Changing a minibinder against a DUF5655 protein

The binder covers a mostly helical, histidine-rich surface of a DUF5655 domain-containing protein from Bacteroidota, where greasy side chains lie among polar ones. All structures and binding outcomes here come from computation, and none has been measured.

The target, possibly one domain of the full protein: MSHDLNSGIHSHIAGLEKKTGQPISYWVDMVRSWNEPKHMANVQRLKEEFGIGHGHANMVVHLTKENTSLHMDESQVEDSVFKGKEHWKSLHERIVTALQTTGLDFELNGKKKYYSIRTTKQVGCLVPATKGRFEVWINVKGQEPTGNLQLMKAGSMCSHAIHLTEEDADISEVLLWLERAIQRTL

The starting binder, 90 residues long: MSEEEKIRRIIRLMRRILRRYPENERLRRIYEMVERRLRRGRVSREGLEFMIDILEYALKEIERGGGITEELIDELIMMVLMSAYLYARQ

Predicted structure:
Amino acid sequence: MSHDLNSGIHSHIAGLEKKTGQPISYWVDMVRSWNEPKHMANVQRLKEEFGIGHGHANMVVHLTKENTSLHMDESQVEDSVFKGKEHWKSLHERIVTALQTTGLDFELNGKKKYYSIRTTKQVGCLVPATKGRFEVWINVKGQEPTGNLQLMKAGSMCSHAIHLTEEDADISEVLLWLERAIQRTL
Amino acid sequence: MSEEEKIRRIIRLMRRILRRYPENERLRRIYEMVERRLRRGRVSREGLEFMIDILEYALKEIERGGGITEELIDELIMMVLMSAYLYARQ
């Protein structure tokens, strides 16, 4: 299943949308309307006429070939998790994208109110807990609290958590501990 | 250009970037991820072309005197993610 991969690309789509003020469909439809068969001609036109970055332009042109039906179920899961807390989507995607680039083998499973990170078992959770707090739960049983890594109450799903209060929070500590949690189960 | 030649070109391009920034851990992690996906055959023909395009662009920007910026690191990360997406949809 490509749920995790589609979730990762969404943070880059959101970045383009924020920077340009237009939804991804606007760009995809525009490129399609040009009827230009050469890929790089489309890329250069986006860059020159609209000032879009090279990677974003290349992404848009590749997306013109996409079968849009593949994204509907993932959108429903995302909507359920982030209802009333949509501002946390960008932080969530930054964490997922960075974690995916480590090359570590894991799955991201959407639940009603959060995403579970799994290997052979649950290693962590990504939780848009309140409008003011995003929580990353991490299973590193036995680890002494350090930095922003704090113990969760006995009986919790995971042993530790890091609380983030800003959409643009630094995620380096989150990544450090999630990578270690995944590696313990490989 | 054959798929094998594209793979060799991708590895060569990544190594040129790493040689310029040998202590950059994020670039090393990106390289390991790219190498692993290529070795496992988890990159489509379209994905190989996308990787070459982004890597050539990154080297050109570095050579223009911009160095390895956070923007370029983000482009390289997007390169890996988009290649994975293209593989999954084929």
């Amino acid at each position: 299943m490509s749920h995790d991969l589609n979730s990762g690309i969404h943070s880059h789509i959101a970045g383009l949308e924020k920077k340009t003020g237009q939804p991804i469909s606007y760009w995809v439809d525009m490129v399609r309307s040009w009827n230009e068969p050469k890929h790089m001609a489309n890329v250069q036109r986006l860059k020159e006429e609209f000032g879009i970055g090279h990677g974003h332009a290349n992404m848009v042109v590749h997306l013109t070939k996409e079968n849009t039906s593949l994204h509907m179920d993932e959108s429903q899961v995302e909507d359920s998790v982030f209802k009333g807390k949509e501002h946390w989507k960008s932080l969530h995607e930054r964490i997922v994208t960075a974690l995916q680039t480590t090359g570590l083998d894991f799955e991201l499973n959407g639940k009603k109110k959060y995403y579970s990170i799994r290997t052979t078992k649950q290693v962590g959770c990504l939780v848009p807990a309140t409008k003011g707090r995003f929580e990353v739960w991490i299973n590193v049983k036995g680890q002494e609290p350090t930095g922003n890594l704090q113990l969760m109450k006995a009986g919790s799903m995971c042993s530790h958590a890091i609380h983030l209060t800003e959409e643009d929070a630094d995620i380096s500590e989150v990544l450090l501990w999630l990578e270690r949690a995944i590696q313990r189960t490989l | 250009m054959s798929e094998e030649e594209k793979i060799r070109r991708i590895i060569r391009l990544m190594r040129r970037i790493l040689r310029r920034y040998p202590e950059n851990e994020r670039l090393r992690r990106i390289y390991e991820m790219v190498e692993r996906r290529l070795r496992r055959g988890r990159v489509s023909r379209e994905g190989l072309e996308f990787m070459i395009d982004i890597l050539e662009y990154a080297l050109k920007e570095i050579e223009r005197g911009g160095g390895i910026t956070e923007e370029l690191i983000d482009e390289l990360i997007m390169m890996v993610l988009m290649s994975a997406y293209l593989y999954a949809r084929q």

At the outset, the binder's third helix lies along the target's His54, Asn58 and His62, while its fourth runs across Gly8, Ile9, His12, Gly55, Met59, Leu63 and Glu66. Every change is in the binder, and each mutant is made from, and compared with, the best design so far.

1. What's the verdict on Asp53Ser? Unfavourable, with weaker binding predicted. Asp53, on the third helix, hydrogen bonds to the target's His54 and Asn58. With serine, the binder cannot be placed confidently on the target. Serine is shorter and uncharged, so it probably cannot stand in for the carboxylate. The starting design stays.

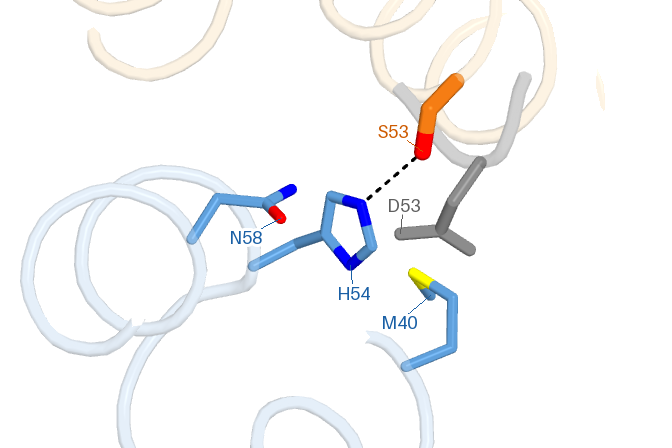
Asp53Ser beside the target's Met40, His54 and Asn58, with the old side chain in gray, the new one in orange and target residues in blue. These views use one predicted model apiece and draw its polar contacts as dashes; only those that persist from model to model count as bonds in the text.

2. Should I prioritize Tyr85Thr when choosing which binders to make? No, deprioritize it; predicted binding falls. Tyr85, on the fourth helix, rests against the target's Leu63 and Glu66 and hydrogen bonds to the latter. The mutant has no reliable docked position. Threonine keeps a hydroxyl, but presumably misses the ring that supplies packing and reach. Tyrosine stays.

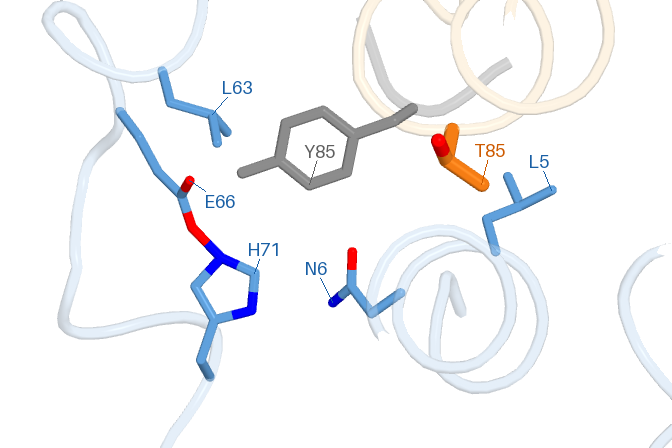
Tyr85Thr, laid onto the earlier design's pose, near the target's Leu63 and Glu66.

3. True or false: Arg89Ile would cost the binder some of its binding. False; predicted binding is retained. Arg89, at the end of the fourth helix, only grazes the target's His62 and Glu66. Isoleucine leans on Glu66, and the binder's Asp53 settles against His54. Trading a charge for a greasy contact seems to matter little at this edge, and the change is not kept.

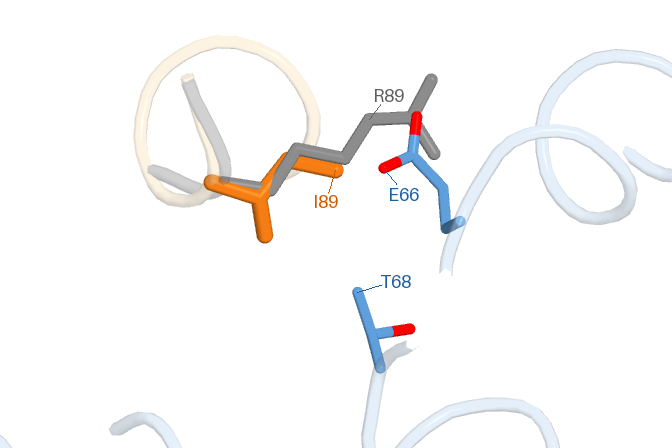
Arg89Ile near the target's Glu66 and Thr68, with the old binder laid onto the new pose.

4. Is Ile77Leu worth synthesizing if my goal is tighter binding? Yes, it is predicted to bind better. Either side chain, on the fourth helix, just brushes the target's His12, and the binder's Glu75 loses its hydrogen bond to the Gly55 backbone. These contacts don't explain the gain, though leucine generally suits a helix better than isoleucine does. Leu77 is carried forward.

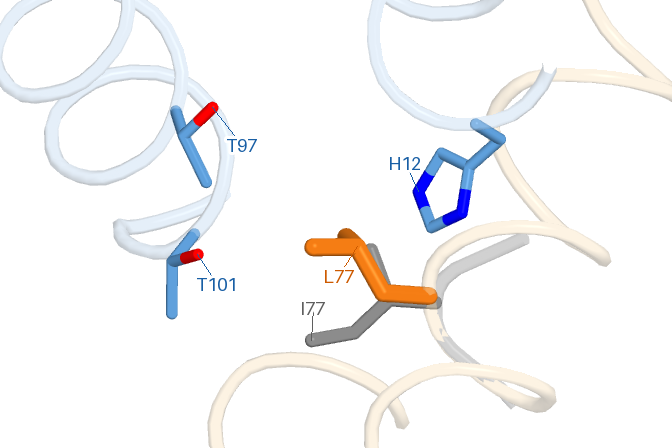
Ile77Leu with the target's His12, Thr97 and Thr101.

5. What's the verdict on Leu77Phe with Met78Phe? Unfavourable: modelled binding weakens. On the fourth helix, Phe77 loses the light touch on the target's His12. Phe78 keeps methionine's contacts with His12 and Gly55 and adds His56 and Met59, while the binder shifts position. Rigid rings may fit this surface poorly despite touching more of it, but neither change can be blamed alone. Both are dropped.

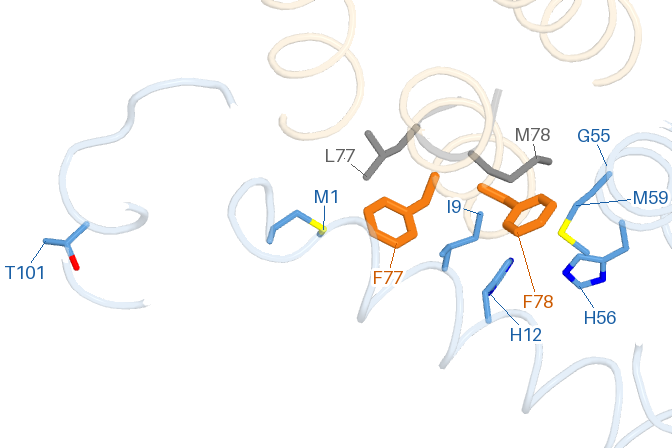
Leu77Phe and Met78Phe near the target's Ile9, His12, Gly55, His56 and Met59.

6. Should I prioritize Asp74Asn? No particular reason; predicted binding is about the same. Aspartate and asparagine at this fourth-helix position both make only glancing contact with the target's His12, so the charge appears unimportant. Elsewhere, the binder's Arg42 forms a salt bridge with Glu107, to no clear benefit. Asp74 stays.

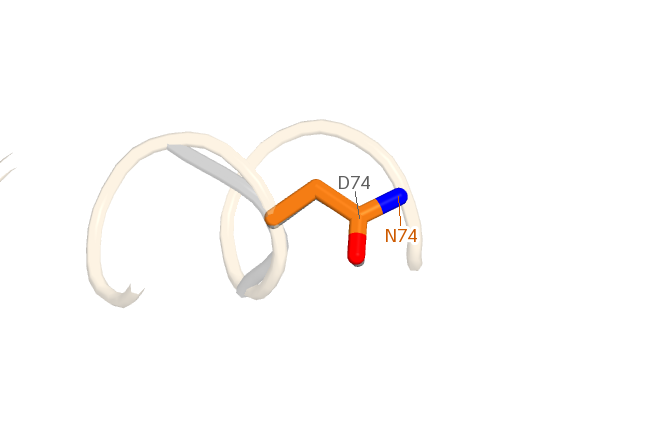
Asp74Asn, with the old binder laid onto the new pose and no target residue close enough to draw.

7. True or false: Leu81Ala would cost the binder some of its binding. False; it is predicted to gain a great deal. Leucine and alanine both sit against the target's Gly8, but the binder shifts with the smaller residue. Its Met78 reaches His56, Arg42 meets Thr120, and Glu75 regains the Gly55 backbone, while Glu46 leaves His62 and Met82 leaves Leu63. Glycine has no side chain, so a methyl group opposite it probably lets the fourth helix nestle where leucine props it away. Ala81 joins the best design so far.

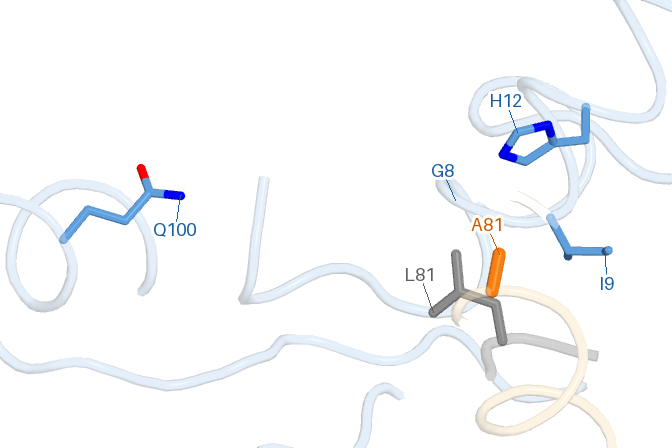
Leu81Ala facing the target's Gly8, Ile9 and His12.

8. Is Met78Phe with Tyr87Phe worth synthesizing for tighter binding? No, it is expected to bind far worse. Both lie on the fourth helix. Phe78 holds the target's His12 and Gly55, picks up Ile9 and Met59, and gives up His56. Tyr87 only skims Arg118, whereas Phe87, lacking the hydroxyl, lies against Thr119 and Thr120. The binder's Arg42 loses Thr120, and Glu46 returns to His62. Both mutants containing Phe78 fare worse, which hints that flexible methionine fits better, although neither isolates that change. The pair is discarded.

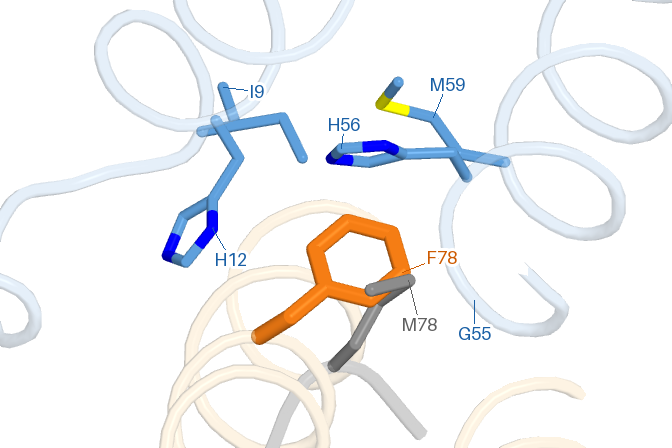
Met78Phe among the target's Ile9, His12, Gly55, His56 and Met59.

9. What's the verdict on Arg42Glu with Ala81Leu? Strongly unfavourable, with much weaker binding predicted. Arg42, in a binder loop, touches the target's Thr120; glutamate finds no lasting partner and might be repelled by the acidic Glu107. Leu81 still meets Gly8, but the binder shifts: Glu46 returns to His62 and Met82 to Leu63, while Glu75 loses Gly55 and Met78 loses His56. This reverses the rearrangement seen with alanine, so leucine is a likely contributor. Neither change is kept.

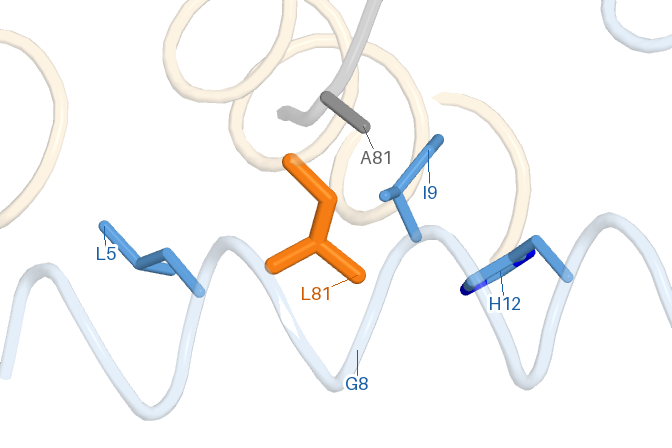
Ala81Leu beside the target's Leu5, Gly8, Ile9 and His12.

10. Should I prioritize Arg42Leu with Leu86Phe? No; predicted binding falls sharply. Leu42 gives up the loop's contact with the target's Thr120. On the fourth helix, Phe86 sits against His62 as leucine does, but the binder's Met82 and Arg89 lose their hold on that histidine, while Glu75 gains a hydrogen bond to the His54 backbone. The ring may crowd its neighbours, the missing arginine may matter, or both. The mutant is set aside.

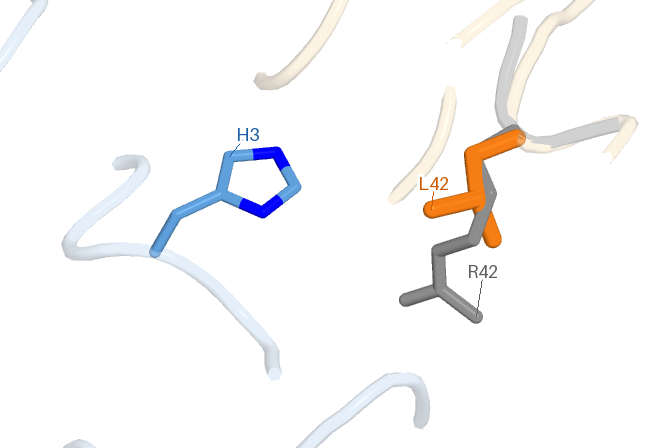
Arg42Leu near the target's His3, with the old binder laid onto the new pose.

11. True or false: Tyr57Gln with Ala81Gln would cost the binder some of its binding. True, a loss is predicted. Gln57, on the third helix, still lies against the target's His54, though without an aromatic face. Gln81 extends beyond Gly8 to His12. The binder's Glu75 packs against Gly55, but Arg42 loses Thr120 and Met78 loses His56. That pattern is consistent with too much bulk at 81, although losing the tyrosine may also count. Tyr57 and Ala81 stay.

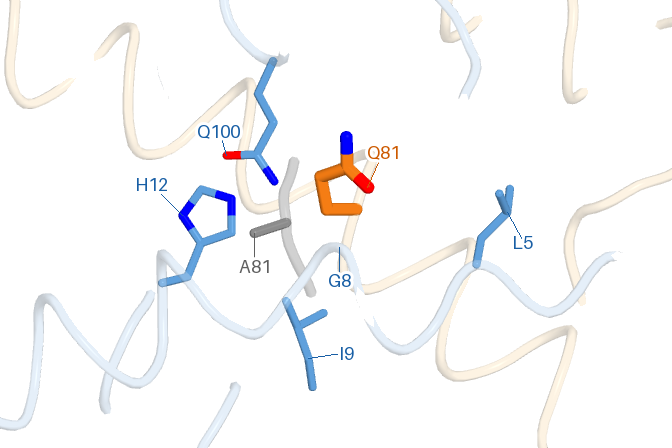
Ala81Gln with the target's Leu5, Gly8, Ile9 and His12.

12. Is Arg40Leu with Asp53Ala worth synthesizing for tighter binding? No, it is predicted to bind much worse. Arg40, on the second helix, has no persistent contact with the target, whereas Asp53 hydrogen bonds to His54 and Asn58 and rests against His54. The mutant's placement is too uncertain to describe new contacts. Alanine's side chain cannot hydrogen bond, and serine alone at 53 also unsettles the complex, so the lost aspartate is the likelier cause. Both changes are dropped.

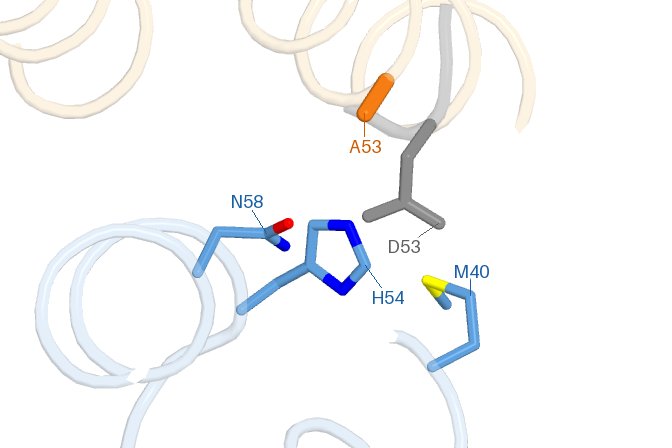
Asp53Ala beside the target's Met40, His54 and Asn58.

13. What's the verdict on Ile30Thr with Glu75Asp? Favourable: predicted binding improves. Position 30, on the second helix, makes no steady contact with the target before or after. On the fourth helix, the shorter Asp75 gives up the hydrogen bond to the Gly55 backbone and only brushes His54, Gly55 and His56. The binder's Glu71 gains a salt bridge with Lys19, while Arg89 loses one with Glu66. The new charge pair may help, but the contacts offer no clear explanation and neither change is tested alone. Both are carried forward.

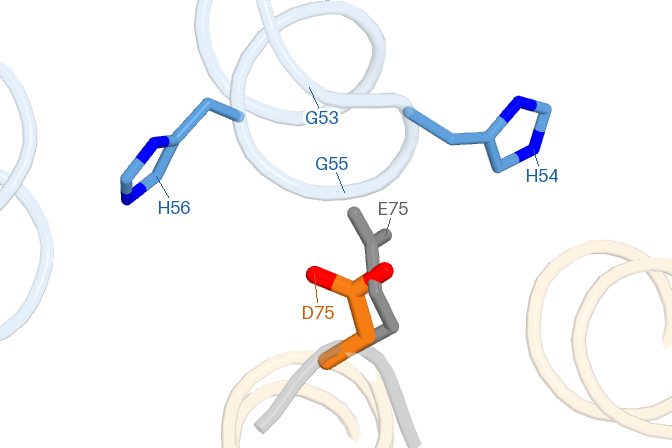
Glu75Asp near the target's Gly53, His54, Gly55 and His56.

14. Should I prioritize Ala81Gly? No particular reason; modelled binding hardly moves. Alanine's packing on the target's Gly8 gives way to a hydrogen bond between the Gly81 and Ser7 backbones. The binder's Leu77 and Val80 gain packing on His12 and Ser7 respectively, while Asp53 packs less against His54 and Met78 leaves Met59. Gains and losses seem to balance, suggesting that smallness matters more than the methyl itself. Ala81 stays.

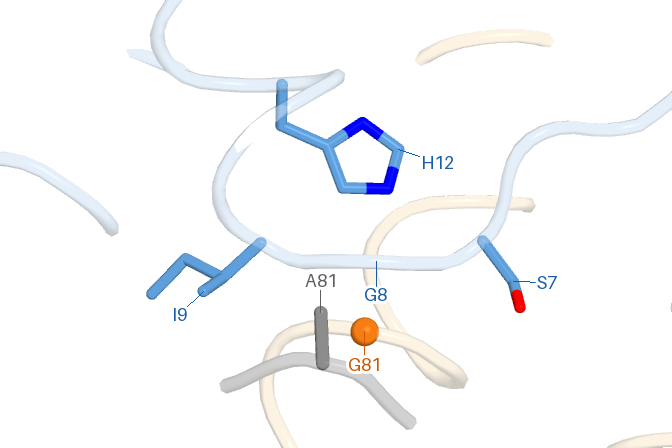
Ala81Gly opposite the target's Ser7, Gly8, Ile9 and His12.

15. True or false: Ala81Leu on its own would cost the binder some of its binding. True, and the predicted loss is large. Leucine again touches the target's Gly8. The binder's Glu46 returns to His62 and Phe50 gains Met59, but Met78 loses His56. With no second change involved, this supports the inference that bulk opposite Gly8 spoils the fit, whatever contacts form elsewhere. Alanine is retained.

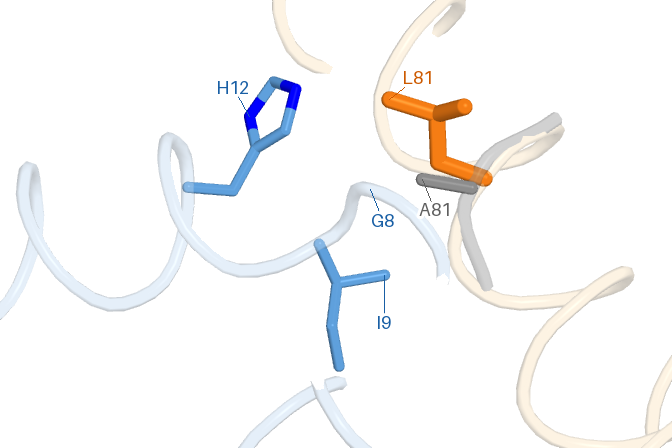
Ala81Leu by the target's Gly8, Ile9 and His12, with the old binder laid onto the new pose.

The best design overall is the thirteenth mutant, which carries Ile30Thr, Glu75Asp, Ile77Leu and Leu81Ala. It is predicted to bind far better than the starting design, with a confidently modelled interface.

Its sequence: MSEEEKIRRIIRLMRRILRRYPENERLRRTYEMVERRLRRGRVSREGLEFMIDILEYALKEIERGGGITEELIDDLLMMVAMSAYLYARQ

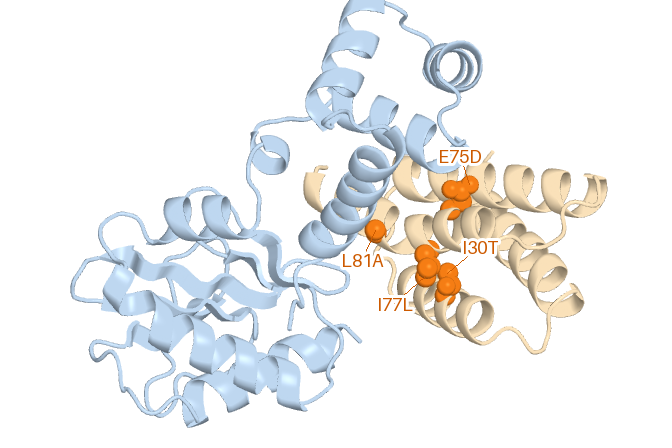
The whole final complex, with the target in pale blue, the binder in pale orange and side chains that differ from the start as orange spheres.

What does this target want from a binder? The predictions favour a very small residue, alanine or glycine, at binder position 81, opposite the target's Gly8. They also favour Asp53 for hydrogen bonds to His54 and Asn58, and Tyr85 for packing on Ile9 and Leu63 while bonding to Glu66. Leucine is preferred to isoleucine at 77.

The modelled interface also rests on flexible, greasy binder residues: Met78 against the target's His12, Gly55, His56 and Met59, Met82 against Ile9, Met59 and His62, and Leu86 against His62. The aromatic Phe50 covers Asn58 and His62, and Tyr57 covers His54. At the edges, the binder's Arg42 pairs with Asp105 and Glu107, and its Glu71 with Lys19. None of these binder positions is changed in isolation, so their preferences are less certain.

The predictions argue against bulk at 81 and against shortening Asp53 or Tyr85. More tentatively, they discourage phenylalanine at 78 or 86 and removal of Arg42. Extra contacts alone are a poor guide to predicted binding on this surface, where the largest gain comes from making a side chain smaller.